# Designing a minibinder against a minor tail protein

The target was a minor tail protein, or possibly one domain of it. Its binding site combined an exposed strand edge, a largely nonpolar helix face and a neighboring loop.

Target sequence: MSYTVDDITNLATTFVAPGIAWEGLYNLLQMGASVGLPGIGIATLVEAHTPEKEEGARMPQAYFVFEVRSFSGVRHFKHCGYVTSYDGIHWGGDTFEVKAAPVQKNDWRSI

Starting minibinder, 76 residues: MKKKKVLEGYIHIRFANVDKEKIEKAKDFIKFLFDDMSKHNKDKGYEVSMEIDQYKDGDGWVLDVDIKLYKLEEEQ

A model of the two together, with the target as the first chain:
Amino acid sequence: MSYTVDDITNLATTFVAPGIAWEGLYNLLQMGASVGLPGIGIATLVEAHTPEKEEGARMPQAYFVFEVRSFSGVRHFKHCGYVTSYDGIHWGGDTFEVKAAPVQKNDWRSI
Amino acid sequence: MKKKKVLEGYIHIRFANVDKEKIEKAKDFIKFLFDDMSKHNKDKGYEVSMEIDQYKDGDGWVLDVDIKLYKLEEEQ
Repeated sequence: MSYTVDDITNLATTFVAPGIAWEGLYNLLQMGASVGLPGIGIATLVEAHTPEKEEGARMPQAYFVFEVRSFSGVRHFKHCGYVTSYDGIHWGGDTFEVKAAPVQKNDWRSI
Repeated sequence: MKKKKVLEGYIHIRFANVDKEKIEKAKDFIKFLFDDMSKHNKDKGYEVSMEIDQYKDGDGWVLDVDIKLYKLEEEQ
């Protein structure tokens, strides 16, 4: 009835070589697509963190967060990767379910 | 010996409210992805097909893409 992170991962690697599966999904979503995942739901991009590699820096971590709308509700997933010098982003990291957590910042205003 | 296609999977991709320039870039990427899907799956005994429908909706454009994966099986 409900789906798991593994169901998403398995579907992502069904159509394409493993190295392209997550790159393909990321590029579609960041271009504004909605992607229908059969048996799961409709994926859309929530946010992405794709830092540029800086001189002397280690390979920075990258990620994107997508939501999946299904009959059972909306769930969010984060997929991770690494910024490389030559290939842009290598999306070979892990995928896991996430949820937004509020961050409270003080905005000091005059009275 | 005749083979039939068995639908093994599908994916639907939709771009909505995009301008003409962005939709052309999307089509270029989708064609690249389809070519890669076809190459990857040919060695596994699968066939990949793609249908693209592009139309104007208000001031923007819609691109609907269906990609289907078929396994080729011998009829019994």

All structures were computer models, and their effects on binding were calculated rather than measured.

At the start, the binder's first strand paired with the target's strand, with backbone hydrogen bonds joining binder His12 to target Gly36 and binder Arg14 to target Ser34. Binder Phe15 rested against target Met31, Gly32 and Ala33. The binder's first helix covered the target's helix with Phe29 and reached the loop with Met37, His40 and Asn41. That loop held the target's own Phe15, distinct from the binder's. Each design below introduced one or two swaps into the incumbent, the best design so far, and was compared with it.

Design 1. F15Y/K44V was strongly disfavored by the calculation. Binder Tyr15 kept the phenylalanine's contacts and added a hydrogen bond to the backbone of target Leu28, while helix position 44 had no lasting contact as lysine or valine. Burying a hydroxyl may have cost more than the bond repaid, although the valine could also have contributed.

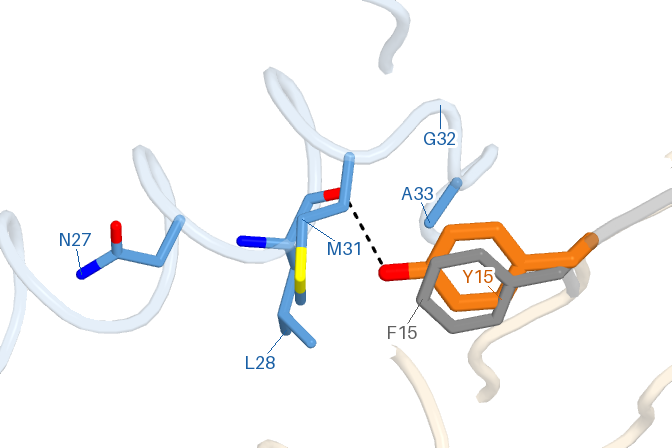
F15Y beside target Leu28, Met31, Gly32 and Ala33, with the old side chain gray, the new one orange and target residues blue. Dashes in these pictures mark polar contacts in a single prediction; the text follows the consensus of the predictions, so the two can differ.

Design 2. F15V/F29S underperformed badly in silico. Binder Val15 reached only target Ala33. Where binder Phe29 had covered target Gly24, Asn27, Leu28 and Met31, serine met only Met31. Removing two rings probably sacrificed too much nonpolar contact, though their shares could not be separated.

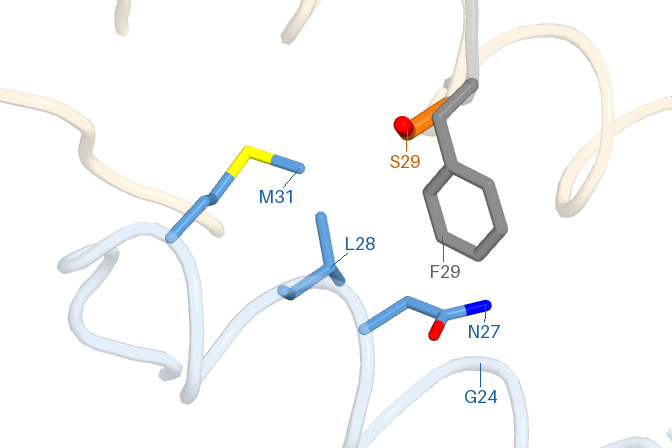
F29S with target Gly24, Asn27, Leu28 and Met31.

Design 3. H12Y/R14N left predicted binding about the same, and the starting design remained the incumbent. Both strand positions kept their hydrogen bonds, to target Gly36 and Ser34 respectively. Strand pairing uses backbone atoms, which may explain why quite different side chains were tolerated.

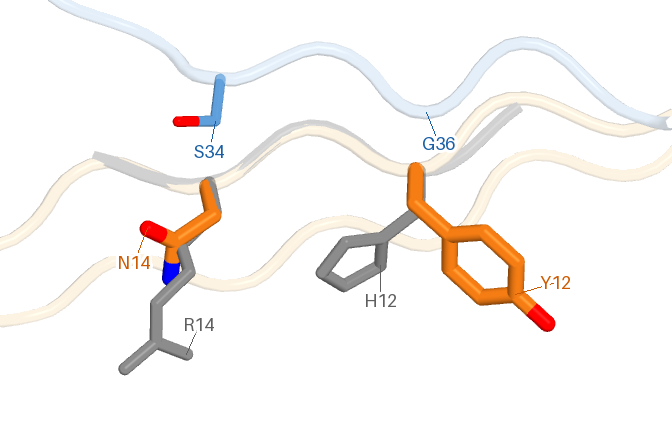
H12Y and R14N opposite target Gly36 and Ser34.

Design 4. I11S/N41R gave a poorer predicted binder. Strand residue Ile11 had only grazed the target, whereas serine bonded to the backbone of target Gly36. Binder Arg41 traded asparagine's bond to the target Phe15 backbone for one to Thr14 and touched target Pro18. Meanwhile, binder Phe15 lost target Gly32 and binder His40 lost target Val16, so the new polar contacts may have come at the expense of fit.

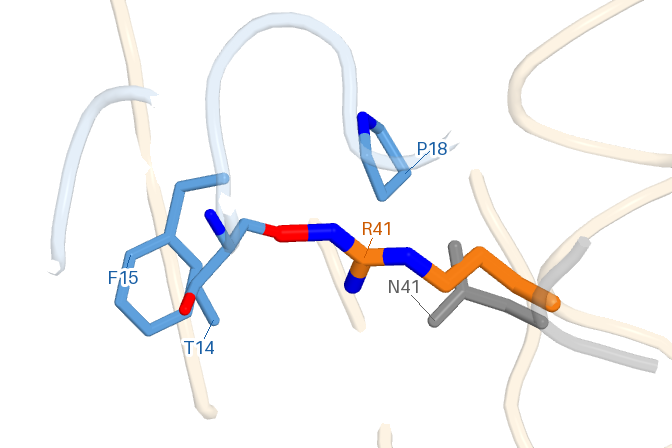
N41R near target Thr14, Phe15 and Pro18.

Design 5. F15G was heavily disfavored by the calculation. Without the ring that had lain against target Met31, Gly32 and Ala33, the binder could not be placed reliably. This lone swap suggested that position 15 was an anchor, although glycine's flexibility might also have loosened the strand.

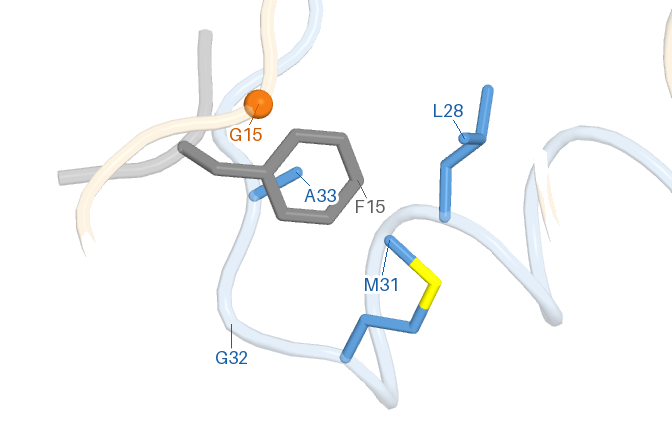
F15G with target Leu28, Met31, Gly32 and Ala33.

Design 6. F15Y/L69G produced a much poorer predicted binder. Tyrosine again preserved the original ring's contacts. On the binder's third strand, glycine gave up Leu69's contact with target Phe15, and binder His40 and Asn41 each lost a contact with the same loop. A loosened hold there plausibly added to any cost of tyrosine.

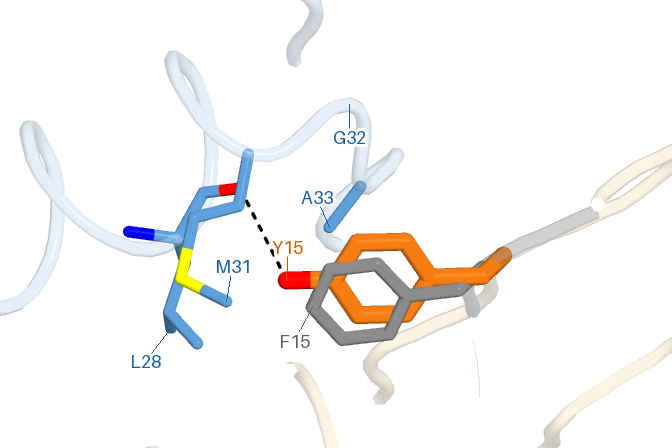
F15Y against target Leu28, Met31, Gly32 and Ala33.

Design 7. R14K/F15S underperformed by a wide margin in silico. No trustworthy bound arrangement emerged, leaving the fate of the bond to target Ser34 unknown. Since lysine preserved the positive charge, losing the ring at binder position 15 was the likelier cause, as with glycine.

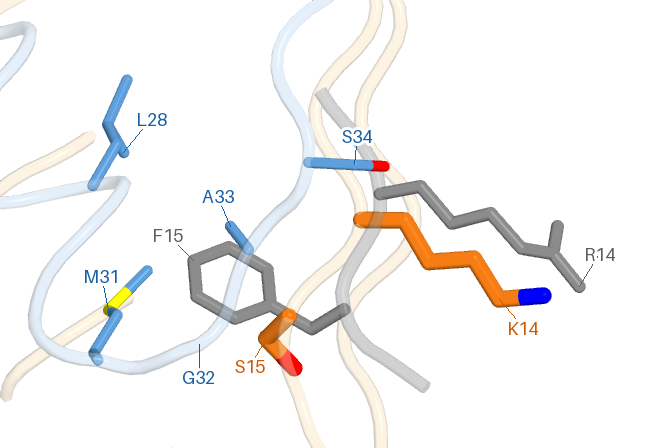
R14K and F15S near target Leu28 and Met31 through Ser34.

Design 8. H12T/F15W outperformed the starting design in silico and became the incumbent. Binder Trp15 retained the phenylalanine's contacts, extended to target Leu28 and hydrogen-bonded to the backbone of target Met31. Its indole, a broad ring system with an NH donor, seemed suited to a nonpolar patch with accessible backbone oxygens. Binder Thr12 kept the pairing with target Gly36 and added another bond to that backbone, so either swap could have helped.

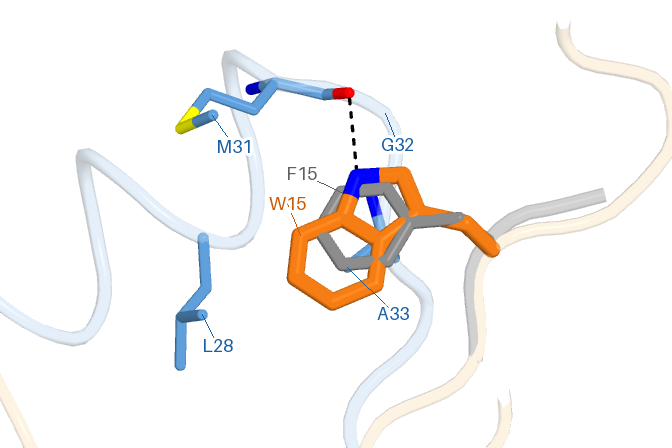
F15W beside target Leu28, Met31, Gly32 and Ala33.

Design 9. R14Q/L69K was roughly neutral in the calculation and was not kept. Binder Gln14 maintained the backbone pairing with target Ser34. Binder Lys69 still lay against target Phe15, presumably through its hydrocarbon stem, and added a bond to the target Thr14 backbone without evident net benefit.

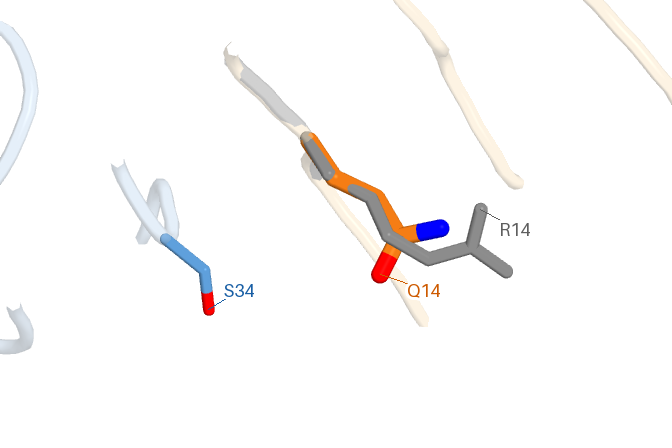
R14Q opposite target Ser34.

Design 10. With I13M/K68R, predicted binding hardly moved, and the incumbent stayed. On the first strand, Met13 contacted target Leu28 as isoleucine had, while on the third, position 68 only brushed target Phe15 either way. Both swaps conserved side-chain character, which fitted the flat result.

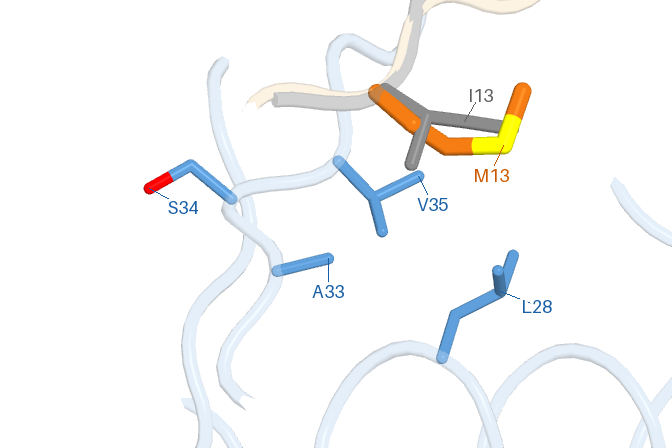
I13M among target Leu28, Ala33, Ser34 and Val35.

Design 11. D36L was favored by the calculation and carried forward. On the binder's helix, Asp36 had pressed against target Ile20, whereas leucine only skimmed Val16 and Ile20, so direct contact did not explain the gain. Removing a charge from beside nonpolar residues may have helped. So might the new contacts elsewhere, of binder Ile30 with target Leu28 and binder Val48 with target Phe15.

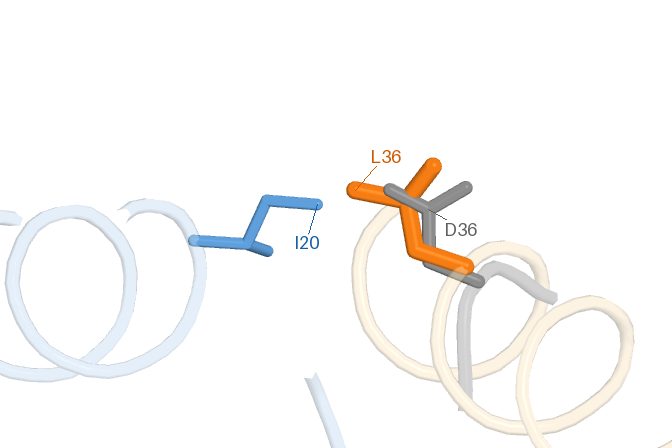
D36L next to target Ile20.

Design 12. K22R/V48I roughly tied with the incumbent in silico and was set aside. Binder helix position 22 stayed at the fringe of target Met31, and second-strand Ile48 touched target Phe15 more lightly than valine had. These peripheral positions apparently tolerated conservative swaps.

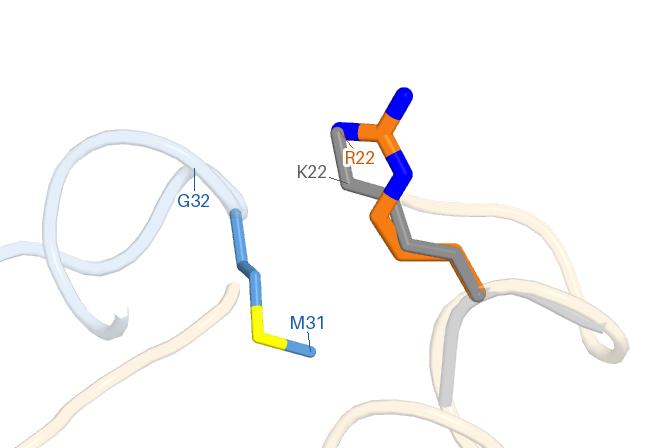
K22R near target Met31 and Gly32.

Design 13. G9Q/N41Q yielded a better predicted binder, which took over as incumbent. First-strand Gly9 had scarcely reached target Phe15, but glutamine lay against target Leu11, Thr14 and Phe15. Binder Gln41, one carbon longer than asparagine, kept the bond to the target Phe15 backbone, added one to Thr14 and also nestled against Phe15. Greater reach around this loop probably helped, though neither swap was tested alone.

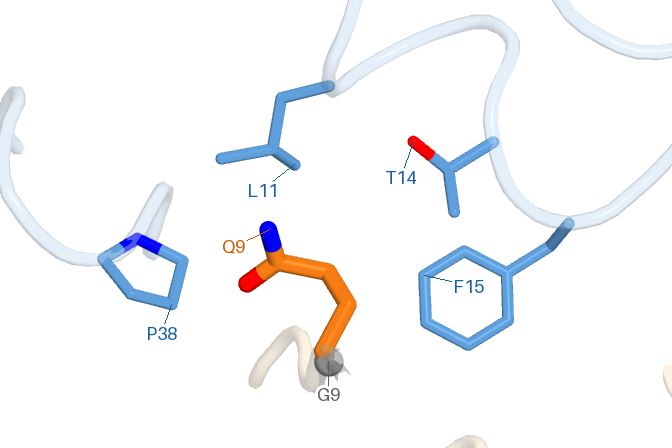
G9Q with target Leu11, Thr14, Phe15 and Pro38.

Design 14. Q9Y/R14H was sharply disfavored by the calculation. Binder Tyr9 met the same target residues as glutamine, and binder His14 kept arginine's bonds to target Ser34, so the contacts left the drop unexplained. Earlier tolerance at position 14 cast some suspicion on the bulky tyrosine, without clearing histidine.

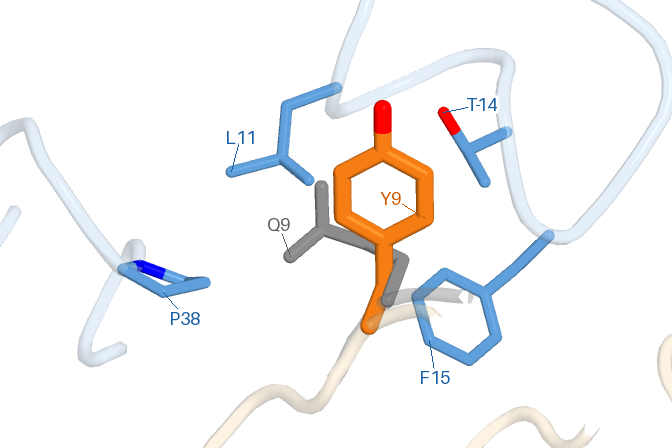
Q9Y with target Leu11, Thr14, Phe15 and Pro38.

Design 15. L36Y underperformed the incumbent in silico. Tyrosine sat against target Ala17 and Ile20, making fuller contact than leucine. However, binder Leu33 lost target Gly24, binder His40 lost target Val16, and binder Arg14 lost a bond to target Ser34. The larger ring may have shifted the binder, gaining locally at a wider cost.

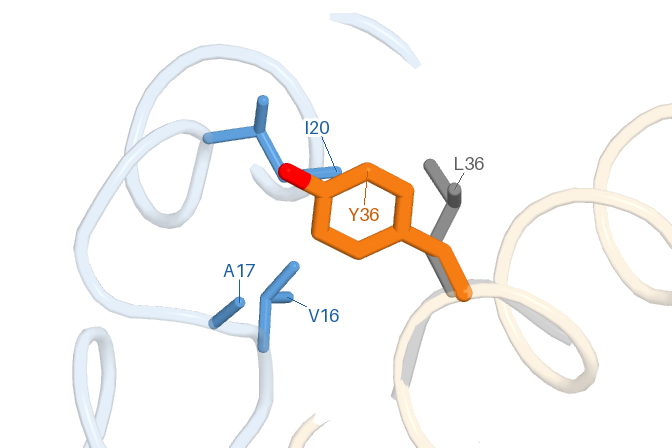
L36Y beside target Val16, Ala17 and Ile20.

Design 16. F29I/Q41Y was a poorer predicted binder and was dropped. Binder Ile29 held target Met31 but no longer reached Asn27 or Leu28. Binder Tyr41 kept the bond to target Thr14 while losing both the bond and the packing with target Phe15. Either loss could have accounted for the decline.

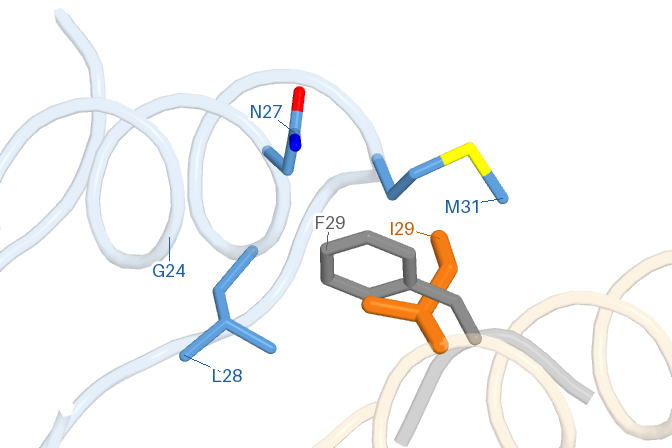
F29I with target Gly24, Asn27, Leu28 and Met31.

The best overall was design 13, carrying G9Q/H12T/F15W/D36L/N41Q. It was a far better predicted binder than the start, and its interface was modelled with confidence.

Final sequence: MKKKKVLEQYITIRWANVDKEKIEKAKDFIKFLFDLMSKHQKDKGYEVSMEIDQYKDGDGWVLDVDIKLYKLEEEQ

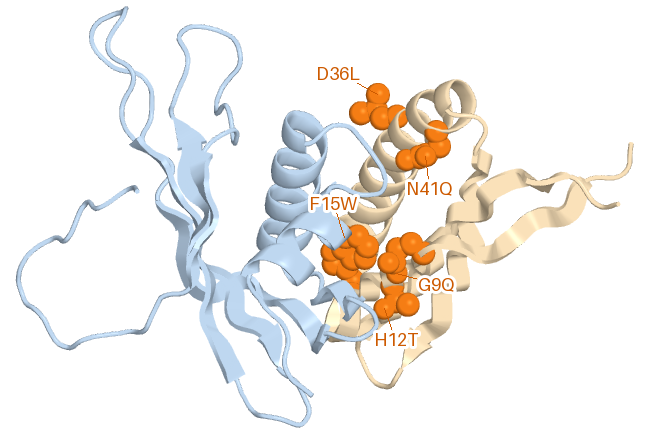
The final complex, with the target pale blue, the binder pale orange and side chains that differ from the start as orange spheres.

Taken together, the predictions favored a binder that paired its backbone with target Ser34 and Gly36 and covered the nonpolar surface alongside. The pairing positions, 12 and 14, accepted several side chains, with threonine and arginine in the best design. The clearest anchor was binder position 15, where tryptophan, introduced together with Thr12, spanned target Leu28, Gly32 and Ala33 and bonded to Met31. Binder Ile13, Phe29 and Leu33 supplied further nonpolar cover for target Leu28. Around target Phe15, the favored arrangement combined nonpolar binder Ile11, Met37, Ile67 and Leu69 with flexible glutamines at 9 and 41. Position 36 did best with leucine, ahead of charged aspartate or bulky tyrosine.

The calculations disfavored designs with small residues or tyrosine at binder position 15, no ring at 29, tyrosine at 9, arginine or tyrosine at 41, serine at 11 or glycine at 69, although most of that evidence came from paired swaps. An added hydrogen bond or a larger side chain did not by itself ensure better predicted binding: the favored designs kept the strand pairing, both aromatic rings and the hold on the target's loop together.